Designing a nanobody against an Acinetobacter DUF551 protein

The target is a DUF551 domain-containing protein from Acinetobacter: MEWISVEAEKPKRNKNVLLNCILRKNGRPLTCIGFWSIEPDEEPVFVLDDNFTELKGVTHWMPLPEPPKN

The starting nanobody, numbered sequentially along its chain, is: EVQLVESGGGVVQPGGSLRLSCAASGFDIRRRPMYWYRQAAGIERELIAAIVGKTSTIYVDSVKGRFTISRDNSENTMYLQMNSLRAEDTGLYYCARPSRHRYSLSPEDMGIWGQGTLVTVSS

Computed backbone of the complex, before any changes:
């Protein structure tokens, strides 16, 4: 699986994916679970799944693997 | 159009219970922070409970242990279960969705409000 650039393609609306971002404070990468949030009355943003906060500096995304059957 | 509509308010005796509903349209309530506020006569709206994450909720001390915030993702609706009601719980109850561009709990910074539902606790 390869990282997909957010400049090339956005993930499907509201679908949880792996996100890679570069933290503004220190330039370090962070990998987390989040989603591309689209609302009719606001600009789209990436959002952290855990606490719904806007995630800035997102560079790439990757689909989550399917859960184990067992 | 984005809308919030509250319902379930009414008159109850002290010690009673009510369940308020906040029906959302035009957006997915599962994917946003959602707040309950109340307003007693002559004072500012005050936060009472919020869903601020997938598994994260907050309550102000005055309602903690008595009120439970939840949501039903299949109905796109948020709820406030209010138990052990007291006279000081009387007021107009609002649900709200905060603006993405504001990181404040102040009522002025909420992007979308419902119309409110009245709760009266009296004998």

Every structure and outcome here comes from prediction rather than from measurement.

What happens when the nanobody's CDR1 loop takes D28Y and R31K? Predicted affinity is about level, so the starting design stays. K31 keeps arginine's salt bridge to target D49 and hydrogen bond to N16, while trading contacts with N14 for packing against F52. Position 28 only grazes the target either way.

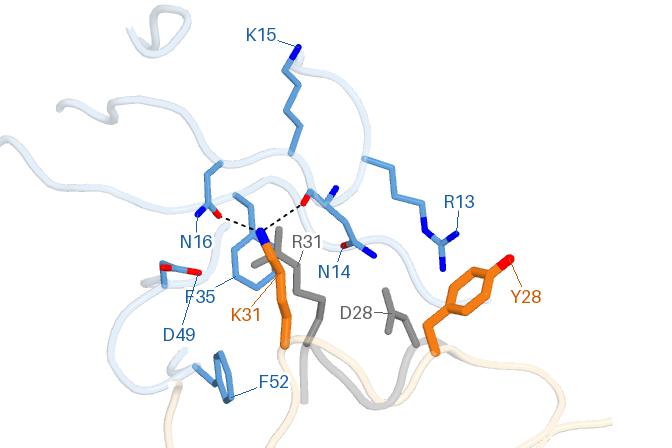
R31K and D28Y near target N14, N16, F35 and D49, with old side chains gray, new ones orange and target residues blue. Each close-up shows one of several predicted models, with close polar atoms joined by dashes; only those that persist from model to model count as bonds in the text.

How does I29S in CDR1 fare with H101R in CDR3? It comes out ahead in the prediction and becomes the best design so far. H101 has no lasting contact, whereas the longer arginine hydrogen-bonds to target S37 and lies against V47 and T53. Position 29 makes no stable contact in either form, though this step cannot separate the two mutations.

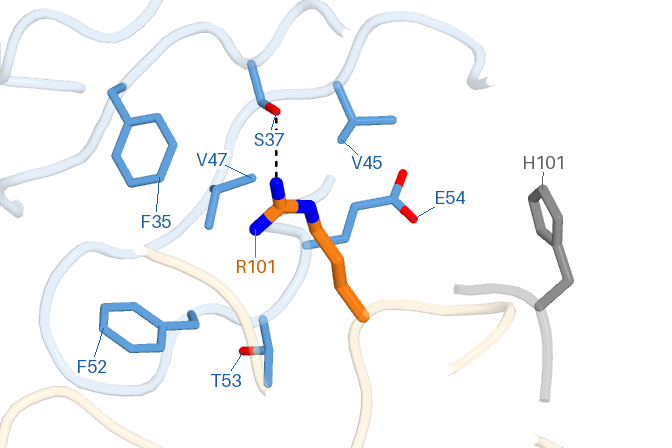
H101R near target S37, V47 and T53, with the old binder laid onto the new pose.

What if D28Y returns alongside R32V? Predicted affinity is far lower, and no reliable bound structure emerges. Beforehand, binder D28 makes a backbone hydrogen bond to target E39, and R32 pairs with target E42. Valine offers that acid no polar partner, which may contribute.

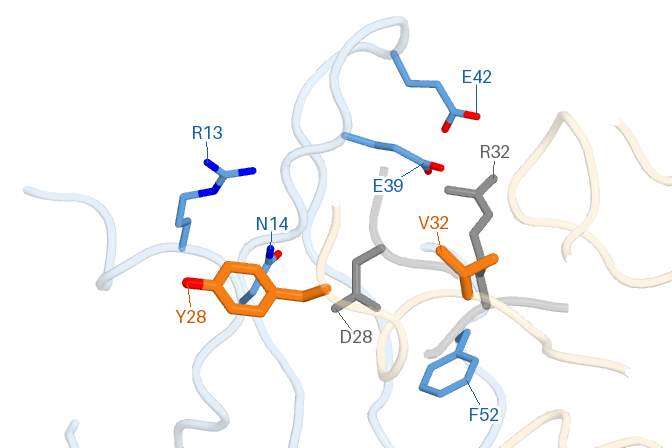
D28Y and R32V beside target N14, E39, E42 and F52.

What does R32Y do together with G53S in CDR2? The predicted effect is strongly negative. Tyrosine removes the charge facing target E42, while serine adds a side chain where glycine skims target D50, N51 and F52. The modelled complex is too uncertain to show which matters.

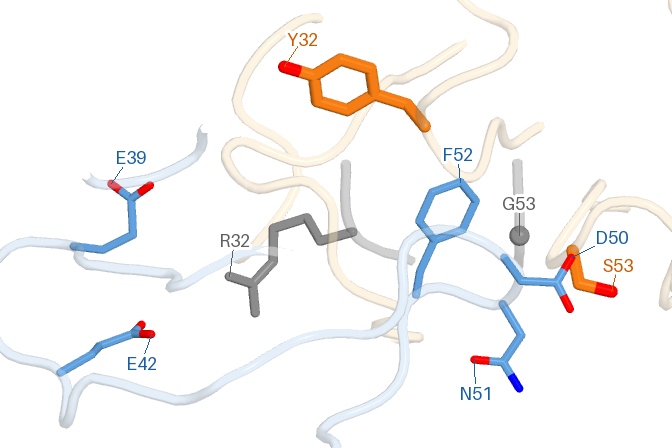
G53S and R32Y with target E39, E42, D50, N51 and F52.

And if two arginines become neutral, through R32M and R101N? This is a poorer predicted binder. M32 merely brushes target E42, and N101 loses the hold on target S37, V47 and T53. Binder R102 takes over bonds to S37 and E42, and binder Y103 settles against T53, but apparently this does not compensate.

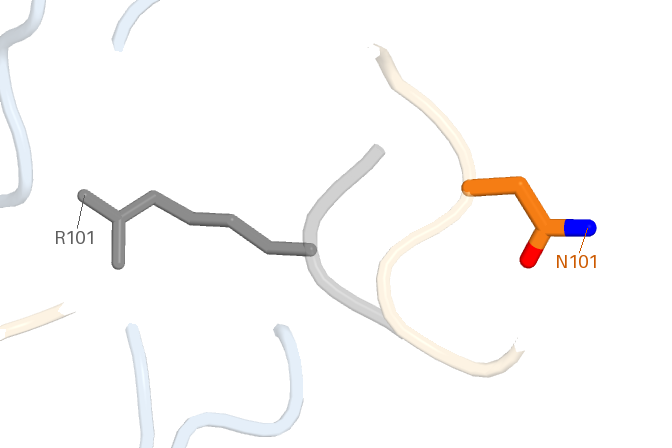
R101N, with the old binder laid onto the new pose and no target residue close enough to draw.

Where does D28Y with P33A leave the design? It falls far behind in the prediction, without a dependable placement on the target. The binder's P33 ring rests against target F52, and alanine would offer less surface and a looser CDR1. Disturbing D28 beside target E39 could also play a part.

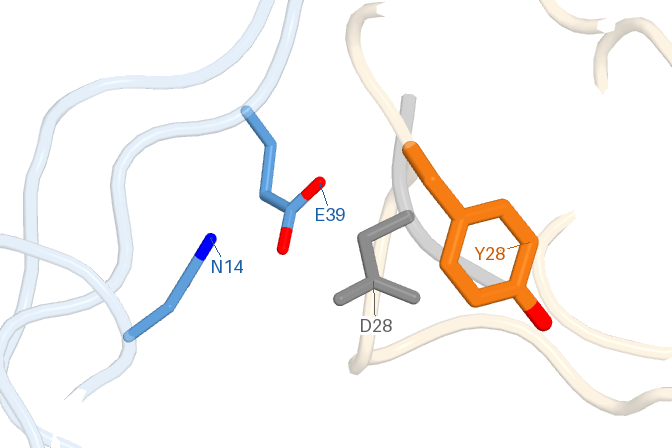
D28Y next to target N14 and E39.

What follows from R31Y combined with the reversal R101H? Predicted affinity is lower. Y31 lies against target N14 and F35 but lacks arginine's hydrogen bonds and its salt bridge to D49, suggesting that packing alone serves this polar patch poorly. H101 again disengages, although binder R100 regains hydrogen bonding to target S37.

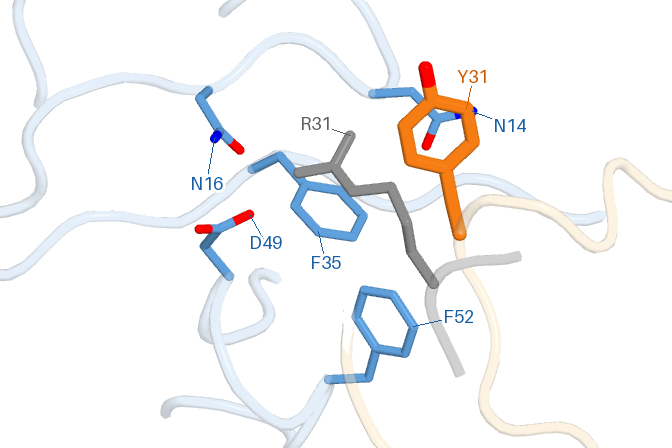
R31Y among target N14, N16, F35, D49 and F52.

Does it matter if S99K and R102T shift a positive charge along CDR3? The prediction is essentially unchanged, and neither mutation is kept. Before and after, binder position 99 only skirts target E42, as position 102 does target T53. A lysine near an acid does not necessarily form a salt bridge.

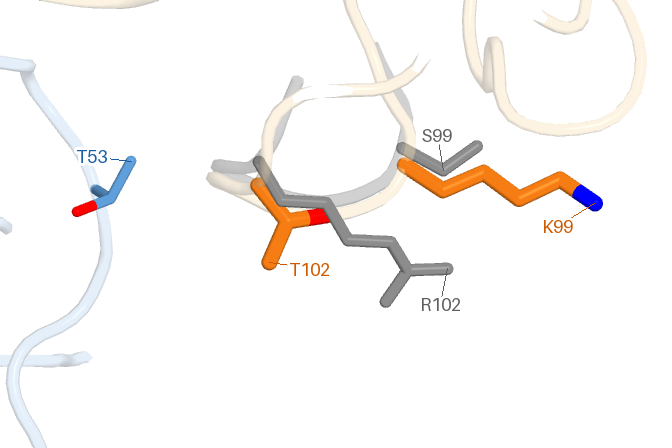
S99K and R102T with target T53.

How about moving a CDR1 glycine, with G26M and D28G? The result is a much poorer predicted binder whose docking is unresolved. In the best design so far, G26 sits at the edge of target P40 and D28 bonds to target E39. Glycine permits unusual backbone angles, so relocating it may reshape the loop.

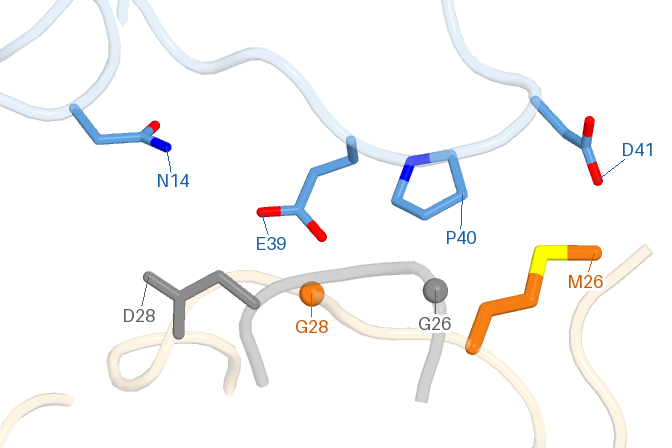
G26M and D28G near target E39, P40 and D41.

What do two isoleucines, K54I in CDR2 and R101I, bring? Their predicted effect is negative. I54 retains the backbone hydrogen bond with target D50, which needs no particular side chain, but loses the salt bridge to D49. I101 keeps only the packing against target V47. The missing polar bonds plausibly explain the decline.

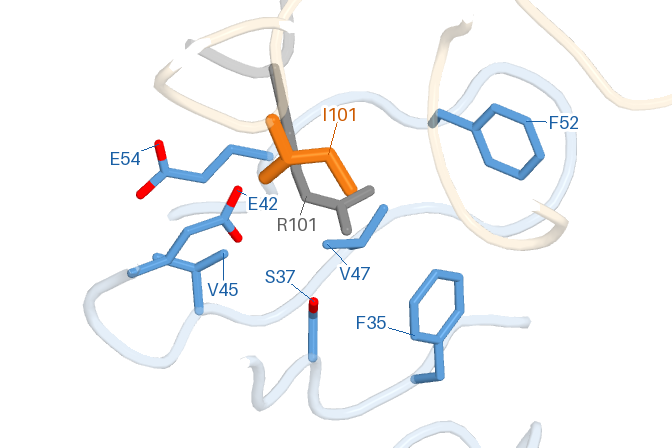
R101I near target S37, V45 and V47.

How does R32M fare when its partner is V52Q in CDR2? It comes out behind in the prediction. Q52 gains a backbone hydrogen bond with target F52, but the salt bridges from binder R32 to target E42 and binder K54 to target D49 disappear. Mutations can thus cost an untouched neighbour its contact.

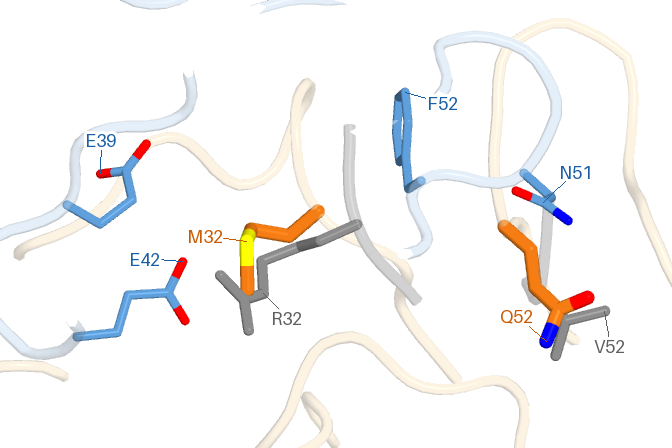
R32M and V52Q with target E39, E42, N51 and F52.

What is the effect of F27I and R31L in CDR1? Predicted affinity is much lower, and the binding geometry becomes uncertain. Leucine cannot reproduce arginine's bonds to target N14, N16 and D49, a likely cost. Binder F27 has only a glancing contact with target E39, but might help support the loop.

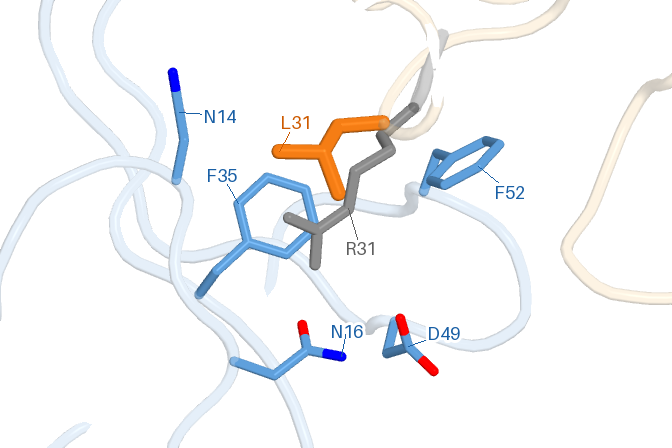
R31L among target N14, N16, F35 and D49.

What if P33R accompanies another try of G53S? This is a better predicted binder, and both mutations carry forward. In place of proline's packing against target F52, R33 hydrogen-bonds to target T53 and the N51 backbone, while binder S53 nestles against N51. These contacts seem to suit the polar loop, and serine is evidently tolerated in this pairing.

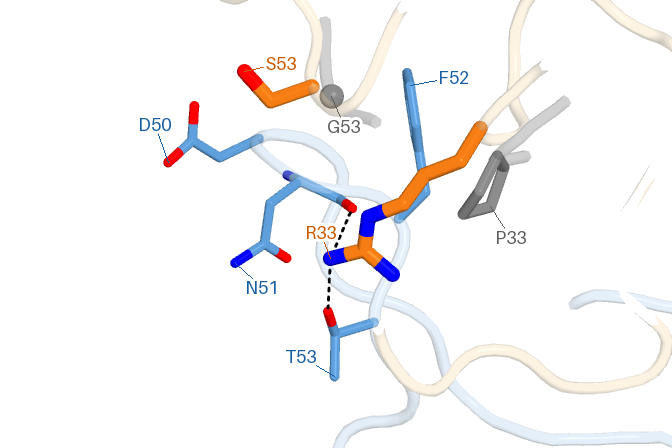
P33R and G53S against target D50, N51, F52 and T53.

From this design, where do R31I and R101K lead? They land far behind in the prediction, with no trustworthy complex to inspect. Isoleucine cannot supply R31's hydrogen bonds or its charge beside target D49. Lysine preserves the charge at binder position 101, though perhaps not arginine's fit against target S37, V47, T53 and E54.

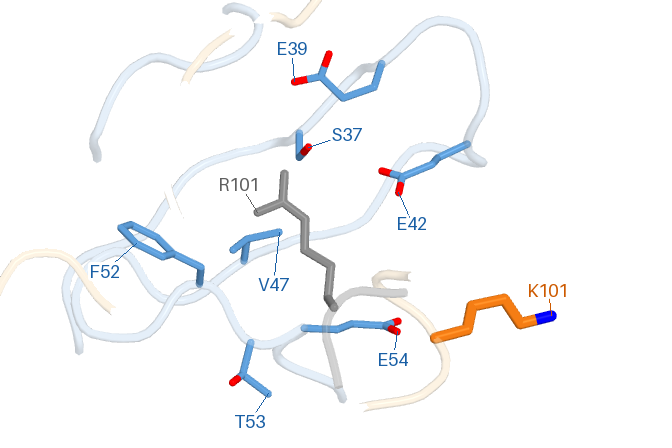
R101K near target S37, V47, T53 and E54, with the variant laid onto the earlier design's pose.

What comes of R32H with R102S? Predicted affinity is higher, making this the best design so far. H32 gives up the salt bridge to target E42 but rests against E39 and hydrogen-bonds to it, while binder S99 now bonds to E42. S102 hardly meets the target, and binder R101 lets go of target S37 and V47. Histidine may work by finding a new polar partner, but its effect is not isolated.

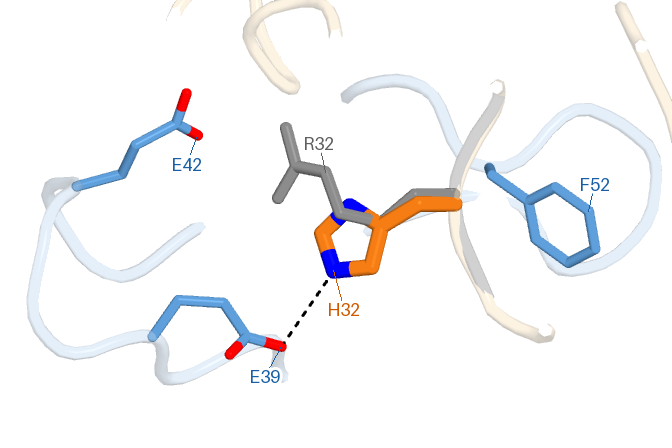
R32H beside target E39, E42 and F52.

How does the design respond to R31I with R97F in CDR3? The predicted effect is large and negative, leaving no credible binding arrangement. Binder R97 bridges target D41 and E42, and binder R31 pairs with target D49. Hydrophobic replacements probably weaken the attachment at both acidic patches.

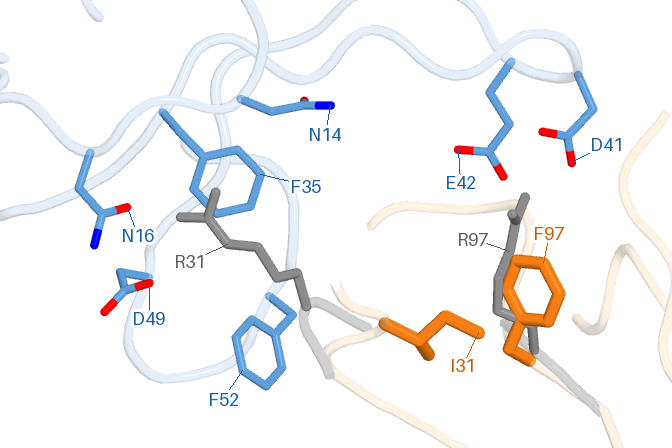
R31I and R97F near target D41, E42 and D49, with the variant laid onto the earlier design's pose.

What about the polar but uncharged pair R31S and R33Q? It makes a poorer predicted binder and is set aside. The short S31 loses the bonds to target N14, N16 and D49. Q33 still leans on target F52 and hydrogen-bonds to the N51 backbone instead of T53, so position 31 shows the greater visible loss.

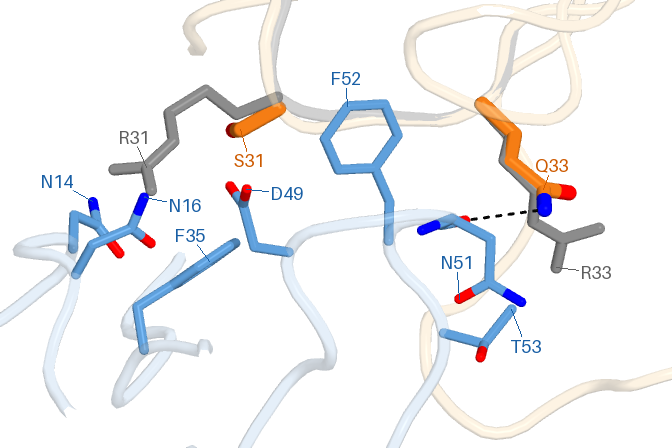
R31S and R33Q with target N14, N16, D49, N51, F52 and T53.

The best design overall carries I29S, R32H, P33R, G53S, H101R and R102S. It is a far better predicted binder than the start, with a moderately confident modelled interface. Its sequence is: EVQLVESGGGVVQPGGSLRLSCAASGFDSRRHRMYWYRQAAGIERELIAAIVSKTSTIYVDSVKGRFTISRDNSENTMYLQMNSLRAEDTGLYYCARPSRRSYSLSPEDMGIWGQGTLVTVSS

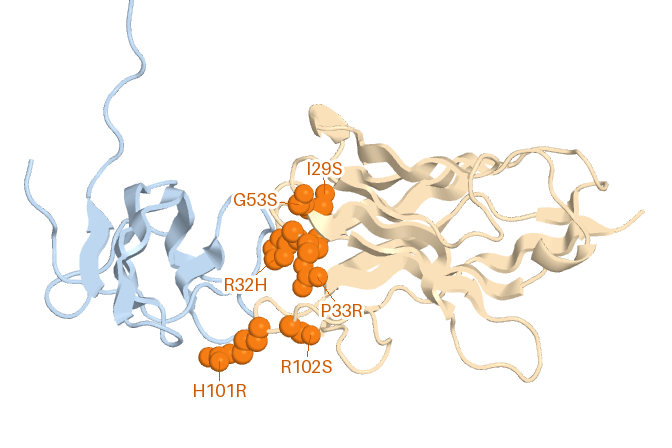
The whole final complex, with the target pale blue, the binder pale orange and side chains that differ from the start as orange spheres.

The predictions favor a binder that meets this target's acidic loops with positive charges and hydrogen bonds. Binder R31 and K54 pair with target D49, binder R97 with D41 and E42, and binder R100 with E39 while also lying across the target's strand residues F35, V45 and V47. At binder position 31, only lysine holds level with arginine, and every step with an uncharged replacement falls behind, though always alongside a second mutation.

Around these charges, the predictions favor polar side chains that also pack: histidine at 32 against target E39, arginine at 33 along target N51 to T53, and a small serine at 53 beside N51. Arginine at 101 is favored too, although the final contacts do not explain why. Binder V2 adds packing against target P40 and D41, as binder Y103 does against T53. The changes to avoid, on this paired evidence, are hydrophobic replacements at binder positions 31, 32, 54, 97 and 101, and relocating the glycine at the start of CDR1.